Antibody Fv designs against Thermanaerothrix hemerythrin

The target was hemerythrin from Thermanaerothrix: MFAWSPIYSIGVEQYDEQHKRLFAIAQKLYDAMSAGQGRAVLNEIFDELIEYTRTHFASEEALMVRYAYPDYEAHRLQHEDLTRQVLELRDKYHNGQIALSIPVMNFLKDWLRNHIYESDKRYGQYLNQKGVR

The starting Fv, numbered sequentially along each chain, was: VH: DVQLQESGPSLVKPSQTLSLTCSVTGDSIRYRSASWIRKFPGNRLEYMGYVRLSGKGIYNPSLKSRISITRDTSKNQYYLDLNSVTTEDTATYYCANRLLEYWGQGTLVTVSA VL: DIVLTQSPATLSVTPGNSVSLSCRASQSIWANLHWYQQKSHESPRLLIKYAAVLESGIPSRFSGSGSGTDFTLSINSVETEDFGMYFCQQDKSDIFTFGGGTKLEIK

Backbone model:
């Protein structure tokens, strides 16, 4: 479901490793759901995904400031929107409005892809031009 | 503005459990995570662990069998329990947000017979 | 464990002079290195995040550089309020580690 592929690389080792970790946490959630694991286990893994996402976004935004990335504000606002989307999903799941299901996992897959393809690939090219790999 | 304040005993006897509270004001901890850190005599800092949004504690392996980090969102508090203390656990104890951007004032705990 | 080694252990400086403090990691931590100041009887204060990003409210005489394993905190024209302890910290791993500290003292 959430297998890493070289097509997701943005050309920057730090962020490729962080993206691999995001995929790994999402795969752990999928595996736990598919194995019929209890709600407490699923809640923990979902919150692990959110917490790492926040750490990952903070790291990207700090280096955008460090290297004066021209599209910093647009990228930061996309991070805010992606964070809002996953927190809303978490709240719906925690209050019983939705269950974890294949459609929810497909949403999370597209959510991760949109972060990488819509924003981070251009950012990775910018960092490469600054000598960061 | 978010503020963190540690509270608990300043003196604990060996073999007892050290229990500290971190009270948070200015924001809810419902969607937040917090860390515990200690500073030994001689200025060495040690990261003890943190509590996730779910309430699960993640601990420094050096402390794993003795430490518990928990929270109560209704009281807006985080907690540290460290059992089977020795004089080597004498330190100033701090709570902080997950990424250590803002810290409490710290509380000195002395472990003495 | 990711070990952070700070040098020197103590640095004596006359106010107005500039200094550099070193932090070395036992393995690459990318730019996940942060610098703190701690004065006597105070909590640590974040100065520099992600090796080089100045925290809001920190004077511009502080700066940081480095990536990978070698990091430097620089203080241009040291002022009397700058004396105290300086620590580096990594957050590449989920369990953070600190350097042993550098004491900055008046010469």

All structures and binding outcomes were computational predictions, not measurements.

1. The predicted effect of heavy-chain Y31W on binding was strongly negative. Heavy-chain Tyr31 had rested against target Arg90 and Asp91, hydrogen-bonding to Asp91 and making a backbone hydrogen bond with target Arg54. The tryptophan design could not be placed reliably, perhaps because the bulkier ring lacked tyrosine's hydroxyl.

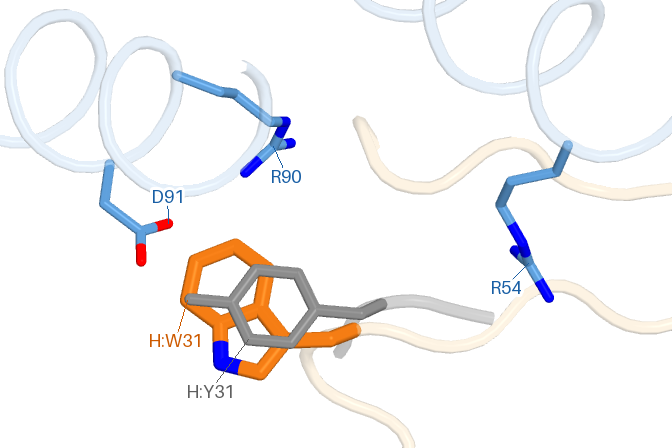
Heavy-chain Y31W near target Arg54, Arg90 and Asp91, with the old side chain gray, the new one orange and target residues blue. Only one of the repeated predictions is pictured each time, with dashes for its possible hydrogen bonds; the text counts only contacts that most of the models share.

2. When heavy-chain R52I, L53K, S54T and L99V were made together, the Fv was predicted to bind far worse. Heavy-chain residues 52 to 54 had covered an acidic helical patch, where Arg52 formed salt bridges to target Glu44, Glu48 and Glu51. Removing that positive charge was a plausible cause, but no dependable complex emerged and no replacement was isolated.

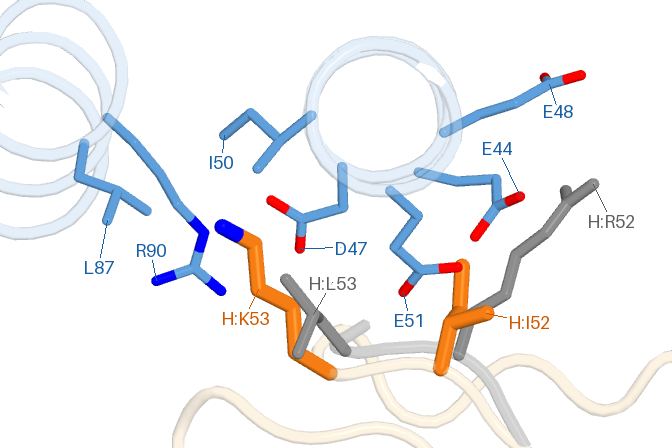
Heavy-chain R52I and L53K, overlaid on the baseline pose, near target Glu44, Asp47, Glu48 and Glu51.

3. With heavy-chain L99R, the predicted affinity rose. This CDR-H3 leucine had only grazed target Thr55, and the arginine held no lasting contact, so the contacts did not explain the gain. The design became the baseline.

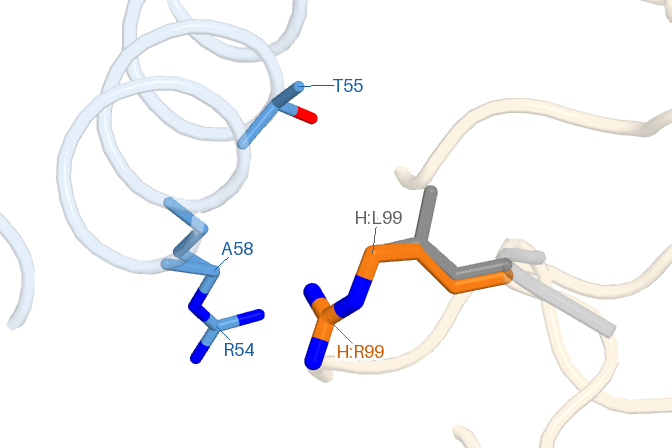
Heavy-chain L99R near target Arg54, Thr55 and Ala58.

4. Introducing heavy-chain R52D and L53N with light-chain W30G and A52W sharply lowered predicted binding, leaving no reliable pose. Aspartate was likely to repel target Glu48 and Glu51, while glycine removed the light-chain Trp30 ring that had lain on target Gln14, Glu17 and Gln18. The individual effects could not be separated.

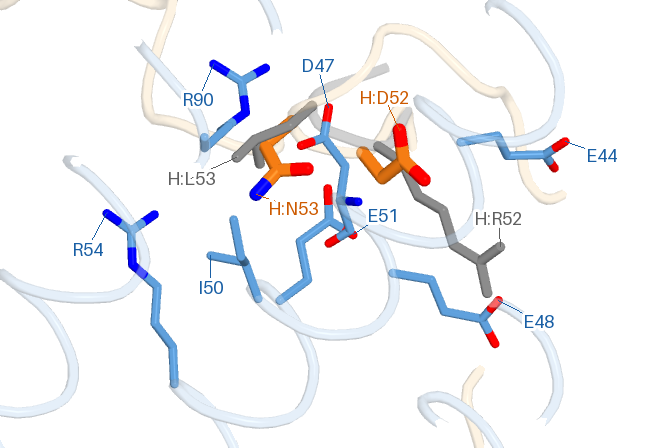
Heavy-chain R52D and L53N, overlaid on the baseline pose, near target Asp47, Glu48 and Glu51.

5. The computed effect of heavy-chain R99P on binding was negative. Neither residue touched the target steadily, and light-chain Tyr50 even gained packing against target Ala58. The contacts offered no explanation, although proline may have constrained the loop.

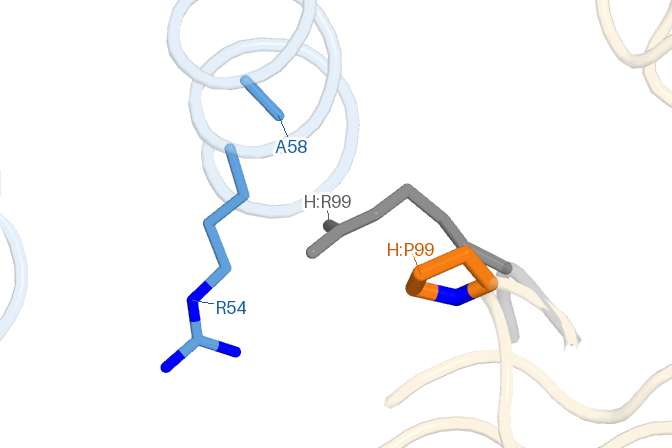
Heavy-chain R99P near target Arg54 and Ala58.

6. When heavy-chain S54K was made, the Fv was predicted to bind worse. Lysine reached target His94 but gave up serine's packing on target Glu44 and its backbone hydrogen bond with Asp47. Neighbouring contacts also shifted: target Glu51 engaged heavy-chain Tyr50 and Arg98 but lost its backbone hydrogen bond with heavy-chain Leu53. Extra positive charge thus appeared to disturb the fit, even beside acidic residues.

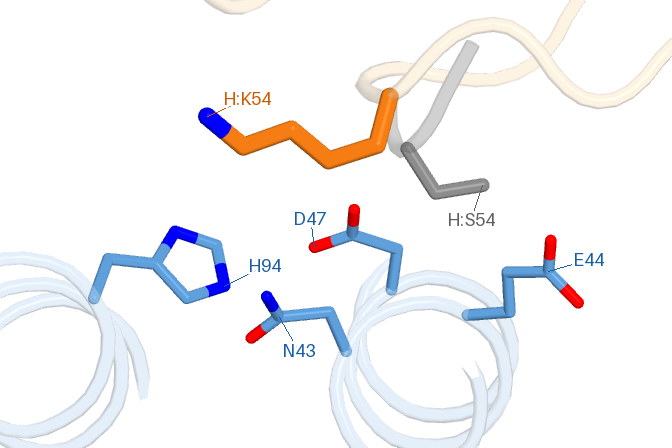
Heavy-chain S54K near target Glu44, Asp47 and His94.

7. With heavy-chain R32K and S54T and light-chain Y50F and D94S, the predicted affinity fell. Heavy-chain Thr54 kept the backbone hydrogen bond with target Asp47, and light-chain Phe50 still lay against target Ser59 and Ala62. However, the salt bridges from light-chain Asp94 to target Arg21 and from heavy-chain Arg52 to target Glu48 disappeared. These losses may have contributed, though no single replacement could be blamed.

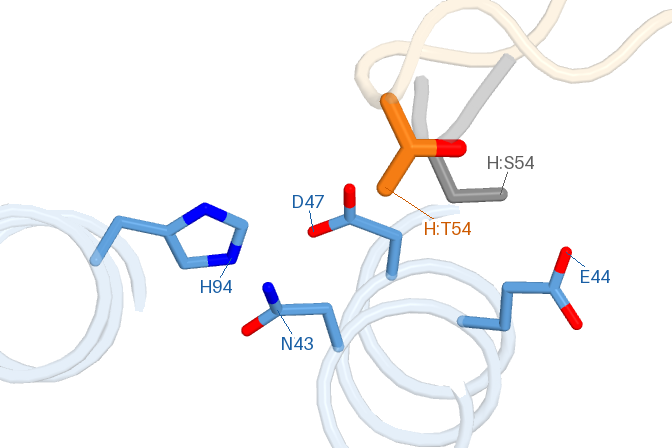
Heavy-chain S54T near target Asn43, Glu44 and Asp47.

8. Introducing heavy-chain S54D greatly lowered predicted binding, and the complex could not be modelled with confidence. Serine had sat against target Glu44 and Asp47, so repulsion between carboxylates was the likely cause.

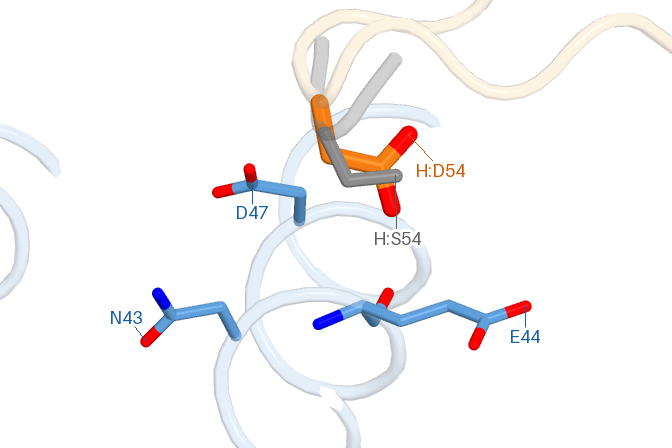
Heavy-chain S54D near target Asn43, Glu44 and Asp47.

9. The predicted effect of heavy-chain R30K with light-chain A31F, A51V and S93D on binding was positive. Where alanine had only brushed the surface, light-chain Phe31 packed against target Leu63 and Val132 and made a backbone hydrogen bond with target Gln14. The other new residues made little or no contact, and light-chain Gly66 lost its backbone hydrogen bond with target Arg66. Added hydrophobic packing was a plausible reason for the gain, but A31F was not tested alone. All four replacements entered the baseline.

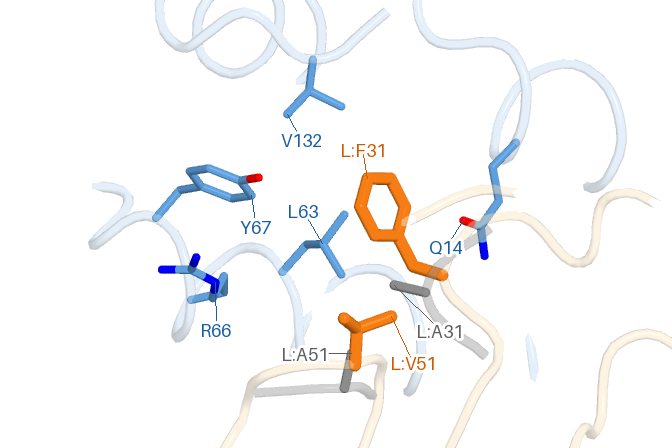
Light-chain A31F and A51V near target Gln14, Leu63, Arg66 and Val132.

10. When heavy-chain L53R was made, the Fv was predicted to bind worse. Arginine formed a salt bridge with target Asp47, but lost leucine's contacts with target Glu51 and approached the like charge of target Arg90. Heavy-chain Tyr31 also lost its hydrogen bonds with target Arg54 and Asp91. These costs apparently outweighed both the new bridge and the bonds that neighbouring residues gained with target Glu44.

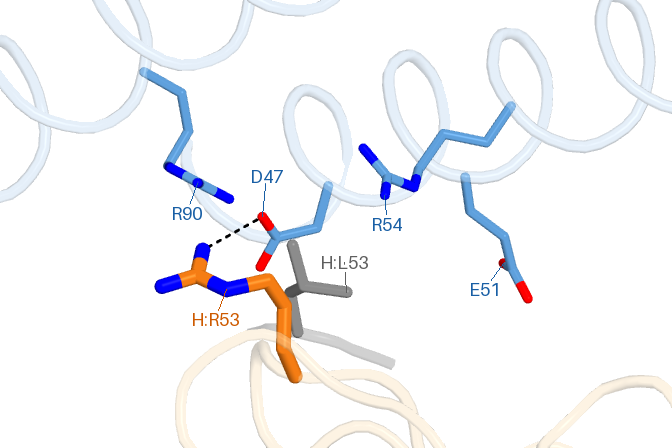
Heavy-chain L53R near target Asp47, Glu51 and Arg90.

11. With heavy-chain K30R and R99A and light-chain W30Y and F31T, the computed affinity fell. Light-chain Tyr30 hydrogen-bonded to target Glu13 and Glu17, but light-chain Thr31 did not reach target Val132, and light-chain Asn32 lost its hydrogen bond to target Gln14. The design also removed residues acquired in both earlier gains, leaving several possible causes.

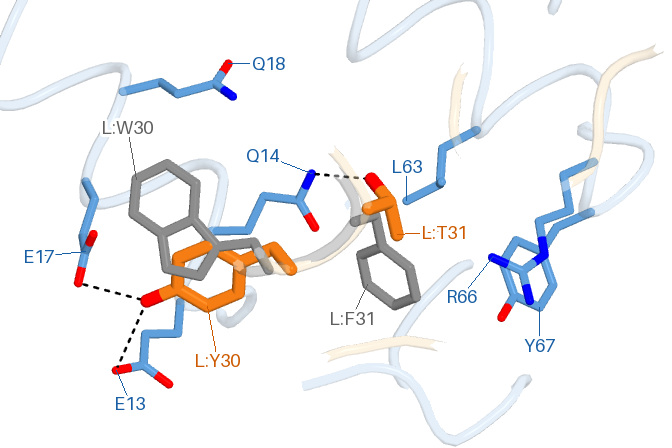
Light-chain W30Y and F31T near target Glu13, Gln14, Glu17 and Leu63.

12. Introducing heavy-chain L53F left predicted binding essentially intact. Phenylalanine stayed against target Asp47 and exchanged leucine's contacts with target Glu51 for packing on Ile50 and Arg90. This may have offset the loss of the salt bridges from heavy-chain Arg52 to target Glu48 and Glu51. The baseline kept leucine.

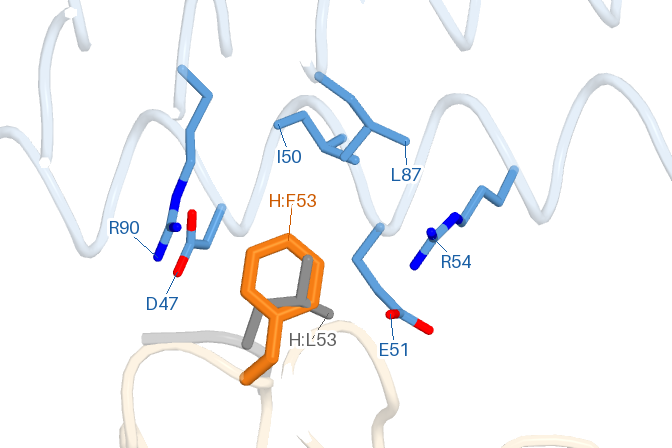
Heavy-chain L53F near target Asp47, Ile50, Glu51 and Arg90.

13. The predicted effect of heavy-chain S54Y on binding was roughly neutral. Tyrosine preserved the packing and backbone hydrogen bond with target Asp47, although heavy-chain Arg52 again lost its salt bridges. Tolerance of this large ring suggested that charge, more than size, had counted against lysine and aspartate here. The baseline kept serine.

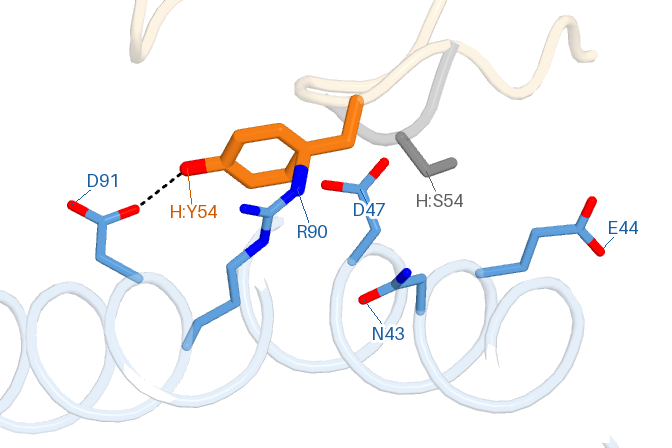
Heavy-chain S54Y near target Glu44, Asp47 and Arg90.

14. When light-chain W30Y was made alone, the Fv was predicted to bind worse. As in design 11, tyrosine gained hydrogen bonds to target Glu13 and Glu17 while light-chain Asn32 lost its bond to target Gln14. Tryptophan's broader ring may have seated the loop better, and surface hydrogen bonds often add little because they compete with water.

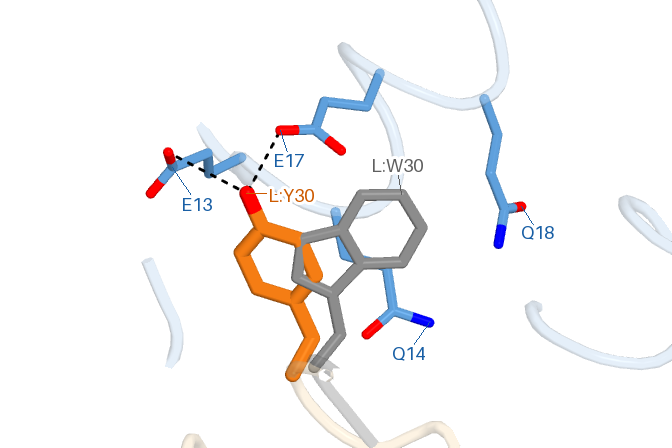
Light-chain W30Y near target Glu13, Gln14, Glu17 and Gln18.

The best overall was design 9: VH: DVQLQESGPSLVKPSQTLSLTCSVTGDSIKYRSASWIRKFPGNRLEYMGYVRLSGKGIYNPSLKSRISITRDTSKNQYYLDLNSVTTEDTATYYCANRRLEYWGQGTLVTVSA VL: DIVLTQSPATLSVTPGNSVSLSCRASQSIWFNLHWYQQKSHESPRLLIKYVAVLESGIPSRFSGSGSGTDFTLSINSVETEDFGMYFCQQDKDDIFTFGGGTKLEIK

It carried heavy-chain R30K and L99R and light-chain A31F, A51V and S93D. Its interface was modelled with confidence, and it was predicted to bind far better than the starting Fv.

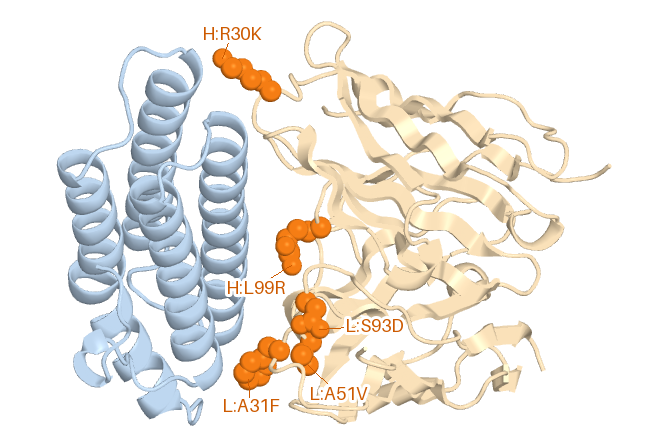
The final complex, with the target pale blue, the Fv pale orange and side chains that differ from the start as orange spheres.

On the heavy chain, the predictions favored Tyr31 against target Arg54 and Asp91, and basic Arg52 and Lys56 facing target Glu44, Glu48 and Glu51, although neither basic residue was replaced alone. Between them, they favored a hydrophobic residue at position 53 and an uncharged serine or tyrosine at 54 that kept the backbone hydrogen bond with target Asp47. Arginine was preferred at heavy-chain position 99, for reasons the contacts did not reveal.

On the light chain, the favored design placed Trp30 and Asn32 at target Gln14, Phe31 on hydrophobic target Leu63 and Val132, and Tyr50, Ala52 and Val53 along the target helix from Ser59 to Arg66. The predictions disfavored either charge at heavy-chain position 54, arginine at 53 and proline at 99, as well as exchanging tyrosine and tryptophan at heavy-chain 31 or light-chain 30.